# Side-chain replacements in a nanobody against 6-carboxy-5,6,7,8-tetrahydropterin synthase

The target was 6-carboxy-5,6,7,8-tetrahydropterin synthase from Eubacteriales.

Target sequence: MYRLTVIKRFAAAHRLVNYQGQCARLHGHTWTVEVSVGGEKLDSCGMLIDFRALKELVGKIVGELDHSYLNDLHPFNELNFNPTAENLARHIFYKLKSLLPPDLTMSEVRVWESPDVCASYREDVIP

Starting nanobody, numbered sequentially along the chain: ELQLVESGGGLVQAGGSLTVSCAASGRTISTFVLGWSRQAPGKERELVAVILLPDQANYADTVKGRFTISRDNAKNTLYLQMNSLKPEDTAMYYCAARNFFSKGYDYWGQGTQVTVSG

Backbone model:
């Protein structure tokens, strides 16, 4: 199985509702998103998918988050659902999964709130 | 197209419990974001619970700890278990669904009435 990884960055503000601490105040980050996809079948050029095509898919989703206040975006704009790195990773994972060609699978999404910390999301293996 | 039909509503005493169901047909629910909204007489419809893909549940503060949203993909059915019911929970309860990218809920059932006496 082959795995391809693309890294994209975006700038966005957020705050954590019902939280005691500095993150309860509006603040911004440059977020780093690492997307990994997998597959077994290479094309006639020996590629799983062209990196330009993969970057474009990831860029579309990350672009919806860029220069925004995350708390105003779906799904963070309802039921006090906080835009944490964990929830961002999960959100980006399922957005990408719905756009991915059928012969590729989502492997993992990692979201870096800063250079020092990240949250990651991947699906459990289902028999 | 996705069709949603609620059932299981009724009259219940304050402090009691009730489960409402939403049977889906036409398409599988496994790819939708699903939720329950309610509308009391003279009030605006309010979202009370949502289940994000694959199974993350979020709740309005007014029902948190008392209501549980769940789904059974094999039965193509969404559930809302309501415990510790109060008279203010009296409302028409609507099942709703949206595609992951939609900005709002595009599929709605006709509703099931829940009446809490007390």
């Amino acid at each position: 199985m082959y795995r391809l990884t693309v890294i994209k960055r975006f700038a966005a503000a957020h705050r954590l509702v019902n939280y005691q601490g500095q993150c309860a105040r509006l603040h911004g980050h440059t977020w780093t998103v690492e997307v990994s996809v997998g597959g077994e079948k290479l094309d006639s050029c020996g590629m799983l998918i062209d990196f330009r095509a993969l970057k474009e898919l990831v860029g579309k989703i990350v672009g919806e988050l860029d220069h925004s206040y995350l708390n105003d975006l779906h799904p963070f704009n309802e039921l006090n659902f906080n835009p944490t790195a964990e929830n961002l990773a999960r959100h980006i994972f399922y957005k990408l999964k719905s756009l991915l060609p059928p012969d590729l699978t989502m492997s993992e999404v990692r979201v870096w709130e800063s250079p020092d910390v990240c949250a990651s999301y991947r699906e459990d293996v289902i028999p | 197209e996705l069709q949603l039909v609620e059932s299981g509503g009724g009259l219940v005493q304050a402090g009691g419990s009730l489960t409402v169901s939403c049977a889906a047909s036409g398409r599988t629910i496994s790819t939708f974001v699903l939720g329950w909204s309610r509308q009391a007489p003279g009030k605006e419809r309010e979202l009370v619970a949502v289940i994000l893909l694959p199974d993350q549940a979020n709740y309005a503060d007014t029902v948190k700890g008392r209501f549980t949203i769940s789904r059974d993909n094999a039965k193509n059915t969404l559930y809302l278990q309501m415990n510790s019911l109060k008279p203010e929970d009296t409302a028409m309860y609507y099942c709703a669904a949206r595609n992951f990218f939609s900005k709002g809920y595009d599929y709605w059932g006709q509703g099931t009435q829940v009446t809490v006496s007390g």

All structures and binding effects described here were predicted by computation, and none was measured.

## CDR3 near target H74

The S102L variant was predicted to be a weaker binder than the running best, at this point the starting design. Binder S102, in CDR3, only grazed target H74, and with leucine the complex could not be modelled reliably. A small polar residue may suit this loop better than a bulky hydrophobic one, although so faint a contact did not explain the loss.

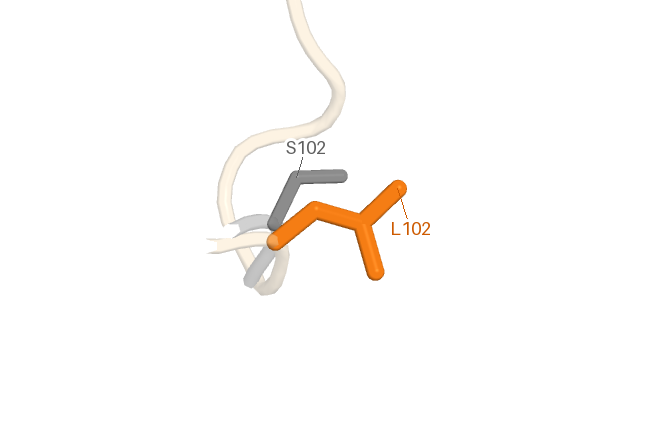
S102L laid onto the earlier design's pose, with the old side chain gray and the new one orange; target residues, blue in other close-ups, are too distant to be drawn. Throughout, dashed lines are the polar contacts of just the one model drawn; the discussion ignores those that don't recur across predictions.

With K103P, predicted affinity for the target worsened. The neighbouring CDR3 lysine also made only marginal contact with target H74, and the variant had no dependable binding pose. Proline removes a positive charge and restricts the backbone, either of which may have disfavoured the loop's arrangement in this design.

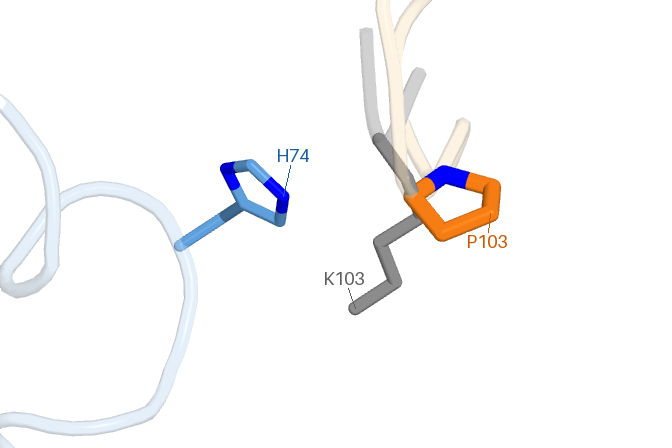
K103P in the binder, shown with target H74.

## CDR2 and CDR3 facing target E78, F81 and R90

P54G in CDR2 produced modelled binding about equivalent to that of the running best. The proline had rested against target Y94, whereas glycine made a backbone hydrogen bond to target R90. Binder Q56 also gained a hydrogen bond to target N87, while binder F100 lost contact with target Y94. The new polar contacts may have offset the lost packing. The replacement was not carried forward.

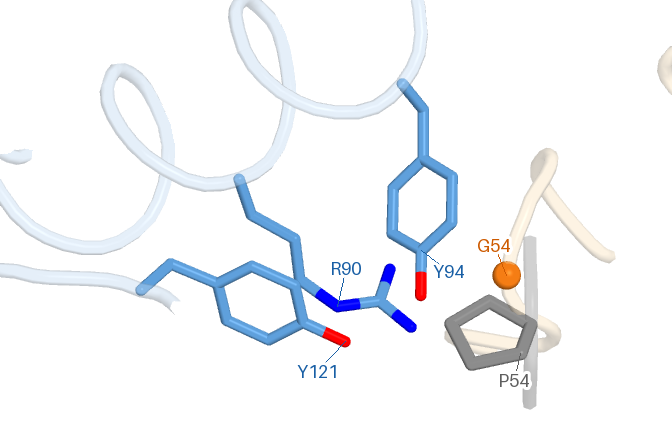
P54G with target R90, Y94 and Y121.

Checked in silico, Q56Y looked like a downgrade. The CDR2 glutamine had lain against target F81 and R90 and formed a hydrogen bond to that arginine. No reliable pose emerged with tyrosine, suggesting that a rigid ring could not stand in for the slimmer, flexible amide.

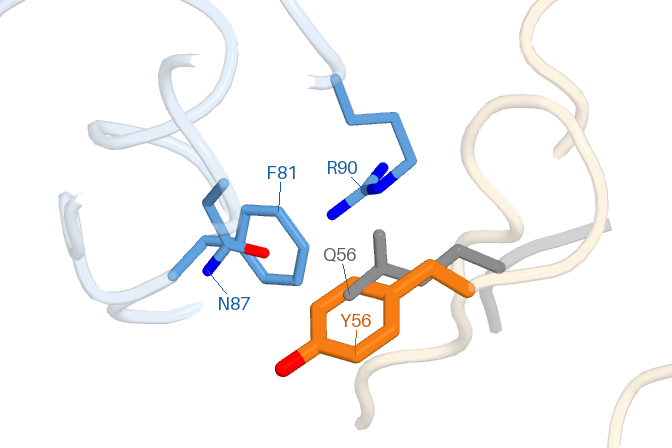
Q56Y with target F81, N87 and R90.

The L52V variant was expected to bind more weakly than the running best. Binder L52, in CDR2, sat on a hydrophobic patch formed by target P75 and F81, and with valine the binder's placement became uncertain. Valine is also hydrophobic, but it is shorter and branches closer to the backbone, so it may have fitted the patch less well.

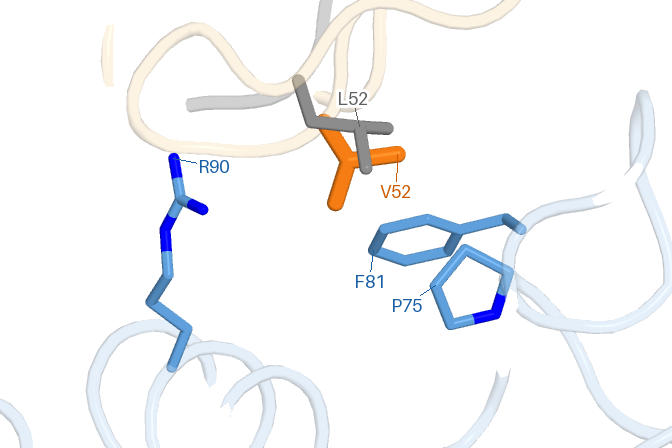
L52V with target P75, F81 and R90.

After Y105I, computed affinity worsened sharply. The CDR3 tyrosine had formed a hydrogen bond to target E78, and the isoleucine variant could not be placed with confidence. Isoleucine has neither an aromatic ring nor a side-chain hydrogen-bond donor, and either absence could have mattered.

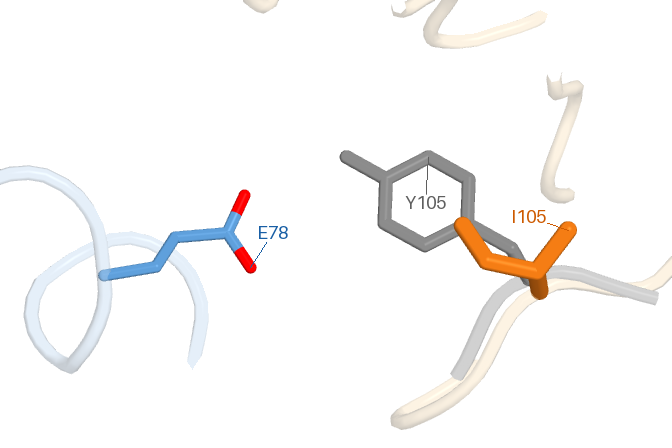
Y105I laid onto the earlier design's pose, with target E78.

D55R in CDR2 produced looser predicted binding than the running best. The aspartate had only brushed target R90, and the variant gave no well-defined complex. Exchanging a negative charge for a positive one near that arginine may have turned a mild attraction into repulsion.

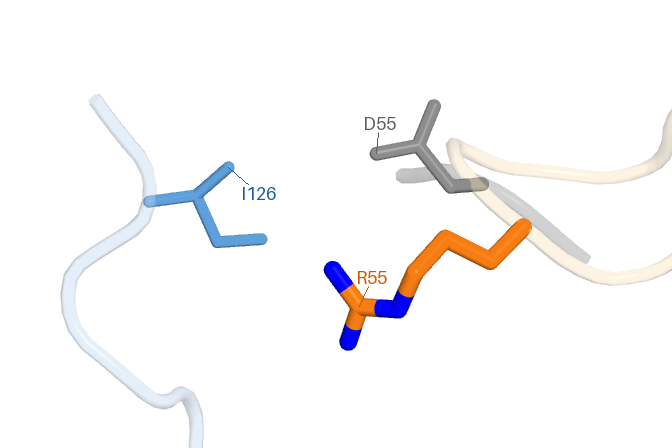
D55R with target I126.

## CDR3 position 98 and the CDR2 surface

In silico, R98D looked like an upgrade, and it became the running best. The CDR3 arginine had simply rested against target H74. Aspartate kept that contact, added a hydrogen bond to the histidine, and engaged target K95 through a salt bridge and a backbone hydrogen bond. A negative charge probably complemented this histidine and lysine better than a positive one.

The pose also shifted, so the gain may not have been purely local. Binder V33 now met target H74 and P75, and binder F101 exchanged packing against target K95 for target I61. Contacts were lost between binder N58 and target F81, and between binder F100 and target Y94.

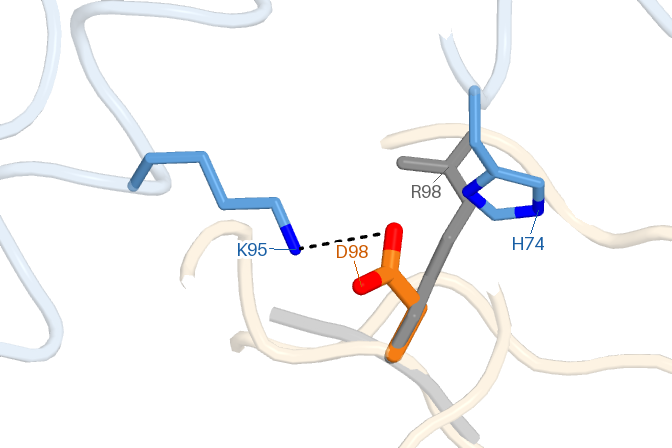
R98D with target H74 and K95, the old binder laid onto the new pose.

The Q56L variant, built on R98D, was predicted to be a much weaker binder than the running best. In the shifted pose, binder Q56 still formed its hydrogen bond to target R90. Leucine is similar in size but its side chain cannot make that bond, and no trustworthy pose was found. Together with Q56Y, this pointed to a need for the polar amide.

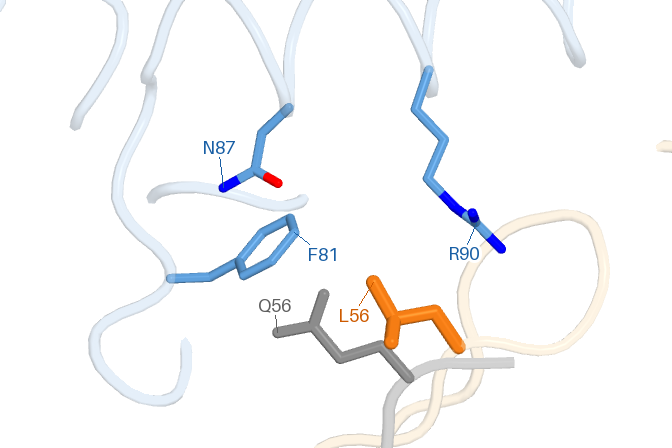
Q56L with target F81, N87 and R90.

With L52M, modelled affinity declined. Methionine touched target P75 and F81 just as leucine had, but contacts changed elsewhere. Binder V33 lost its packing against target P75, and binder F100 against target H91 and K95, while binder F101 gained contact with target H91. The longer, unbranched side chain may have altered how the other loops were seated.

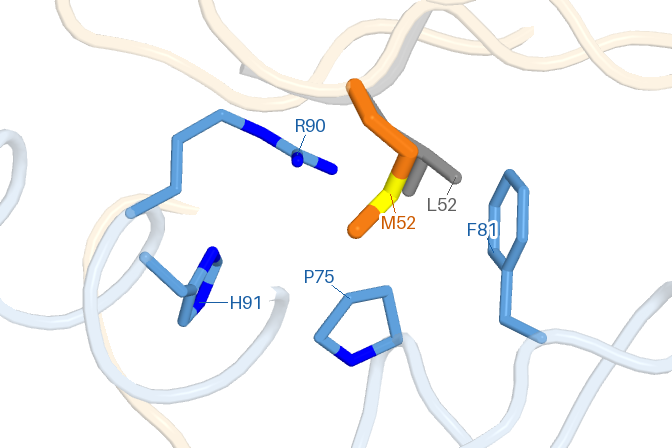
L52M with target P75, F81, R90 and H91.

Compared with the running best, N58Y produced far looser computed binding. The CDR2 asparagine had both leaned on target L79 and formed a hydrogen bond to its backbone. The tyrosine variant lacked a reliable pose. Bonding to a backbone requires precise reach, and the much longer tyrosine probably could not reproduce it.

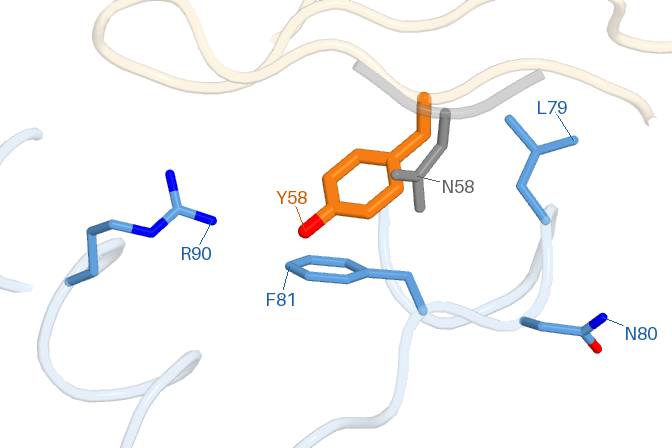
N58Y with target L79, N80, F81 and R90.

## Along the target loop from D72 to L79

Checked in silico on the R98D background, K103P looked like an upgrade, and R98D/K103P became the running best. The lysine had grazed target H74, and proline made similarly faint contacts with target D72 and N77. The clearer gains lay elsewhere: binder L53 made a backbone hydrogen bond to target H91, and binder F100 gained packing against target P75 and a backbone hydrogen bond to target K95.

The same replacement had been unfavourable in the starting design, and the two backgrounds differed only by R98D. Proline may have stabilised a CDR3 shape that was useful only in the shifted pose.

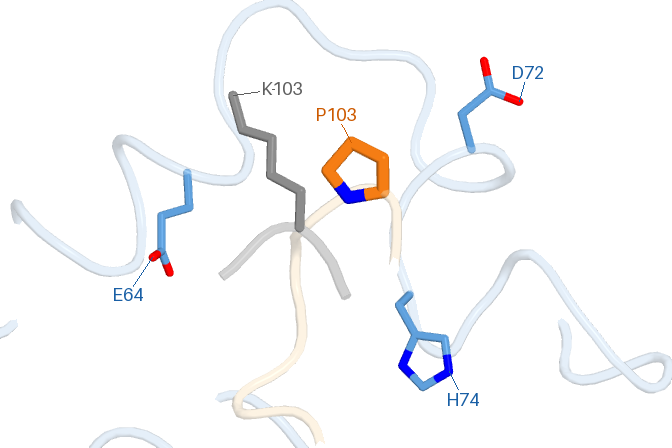
K103P with target E64, D72 and H74.

The Y59A variant was modelled as a much weaker binder than the running best. Both tyrosine and alanine at this CDR2 position scarcely reached target L79. However, neighbouring binder N58 lost its hydrogen bond and packing to that leucine. Binder F100 also left target P75 for target I61 and L99, and binder D98 gained a backbone hydrogen bond to target K95. The tyrosine probably acted indirectly, by supporting the segment that presents binder N58.

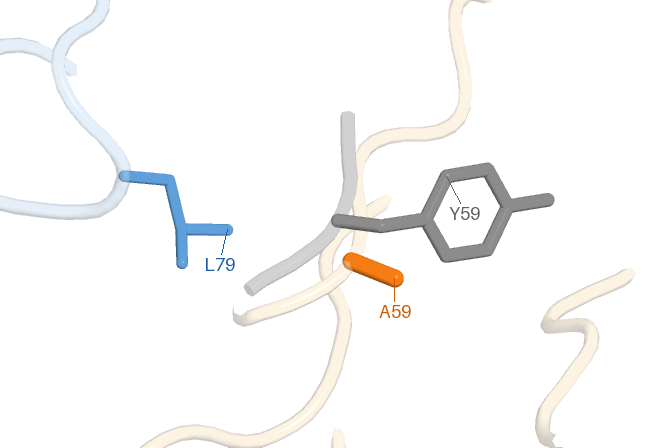
Y59A with target L79.

With Y105S, predicted affinity fell steeply. In the running best, binder Y105 lay against target H74 and formed a hydrogen bond to it. Serine keeps a hydroxyl but lacks the ring and its reach, and the pose became uncertain. As with Y105I, the result suggested that a smaller, non-aromatic side chain was insufficient.

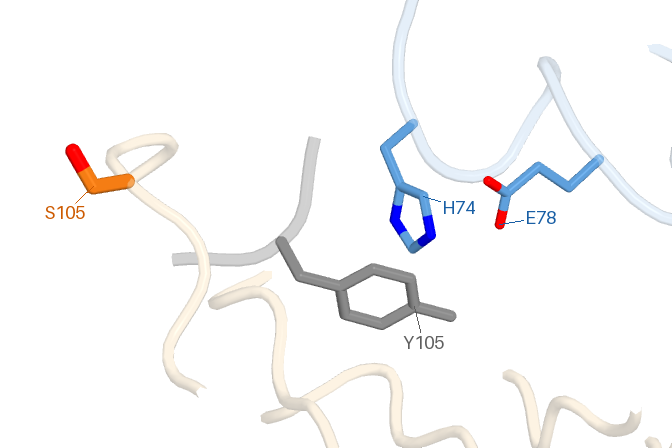
Y105S laid onto the earlier design's pose, with target H74 and E78.

Y105W produced tighter predicted binding than the running best and was carried forward with R98D/K103P. Tryptophan preserved both the packing and the hydrogen bond with target H74, while binder F101 lost contact with target P75. These contacts alone did not explain the gain. The indole may have offered a broader surface while retaining a donor, which would also fit the losses with isoleucine and serine.

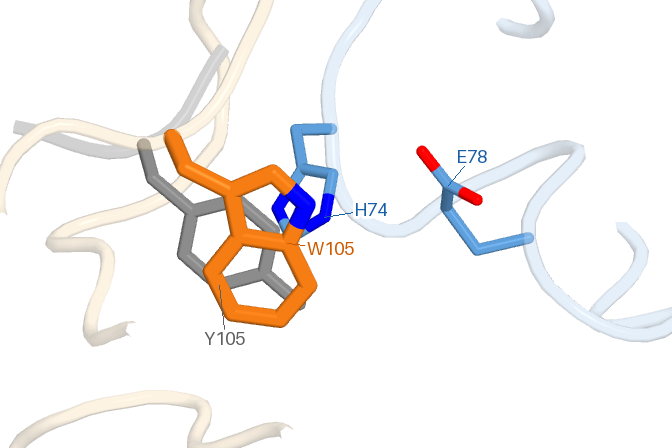
Y105W with target H74 and E78.

## CDR2 against the target helix at R90 to Y94

In silico, L52H looked like a large downgrade. Histidine kept leucine's contacts with target P75 and F81 and added packing and a hydrogen bond to target H91. However, binder L53 lost its own packing and backbone hydrogen bond to target H91. Binder F100 exchanged target P75 for target L99, while binder F101 gained contact with target P75. The new bond may have displaced more useful interactions. Along with the valine and methionine variants, this suggested a site closely matched to leucine's shape.

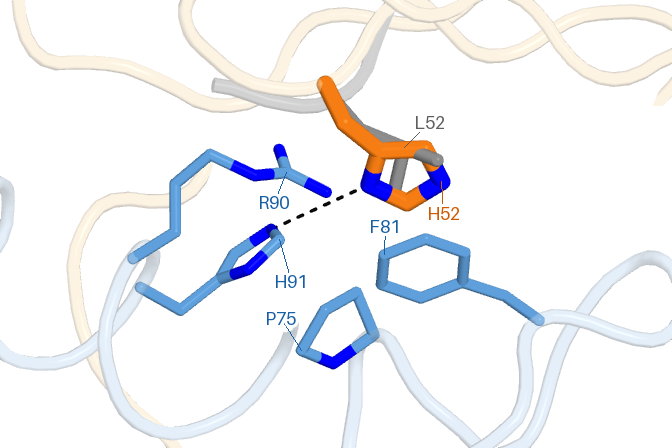
L52H with target P75, F81, R90 and H91.

The P54E variant was expected to be a far weaker binder than the running best. Binder P54 had nestled against target R90 and Y94, and glutamate gave no dependable pose despite the nearby positive charge. Glycine had been tolerated here, albeit in the starting design, so glutamate's length or charge may have mattered more than the loss of proline.

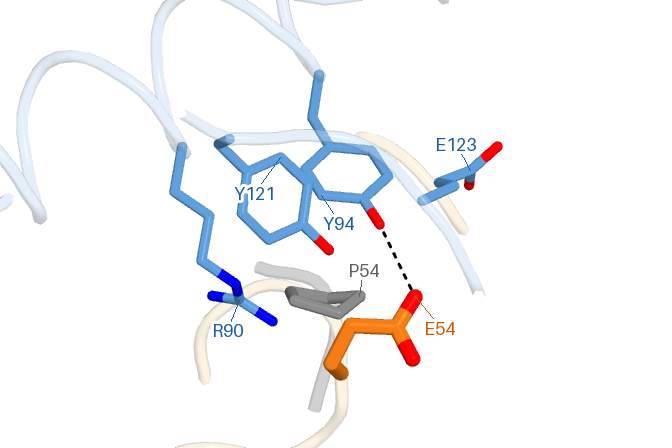
P54E with target R90, Y94, Y121 and E123.

## The interface as a whole

The best design overall was R98D/K103P/Y105W. It was predicted to bind far better than the starting design, and its interface was modelled with confidence.

Final sequence: ELQLVESGGGLVQAGGSLTVSCAASGRTISTFVLGWSRQAPGKERELVAVILLPDQANYADTVKGRFTISRDNAKNTLYLQMNSLKPEDTAMYYCAADNFFSPGWDYWGQGTQVTVSG

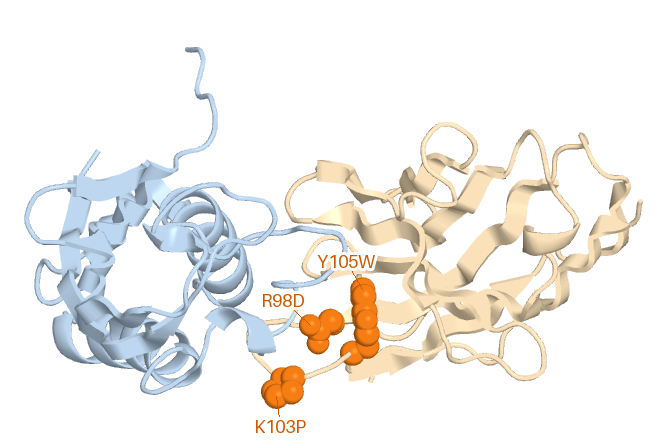
The whole final complex, with the target pale blue, the binder pale orange and the side chains changed by R98D/K103P/Y105W as orange spheres.

In CDR3, the predictions favoured a loop organised around target H74 and K95. The preferred binder residues were a short acidic side chain at 98, a large aromatic with a hydrogen-bond donor at 105, and proline at 103 once D98 was present. Binder F101 and S102 also bonded to target H74, backbone to backbone. Binder F100 lay against target P75, H91 and K95, and binder F101 occupied a largely hydrophobic site including target I61, L65, F76 and I92. Neither phenylalanine was replaced, so their importance was inferred only from the structure.

In CDR2, the predictions favoured the original binder residues: leucine at 52 for target P75 and F81, an amide at 56 for target R90, and a short amide at 58 for the backbone of target L79, probably supported by tyrosine at 59. Binder L53 contributed backbone hydrogen bonds to target R90 and H91, and a compact residue suited position 54.

The predictions argued against reshaping binder L52, replacing the amides at 56 and 58 with hydrophobic or aromatic groups, and removing the rings at 59 and 105. They also disfavoured glutamate at 54, arginine at 55 and leucine at 102, although the last two were tried only in the starting design.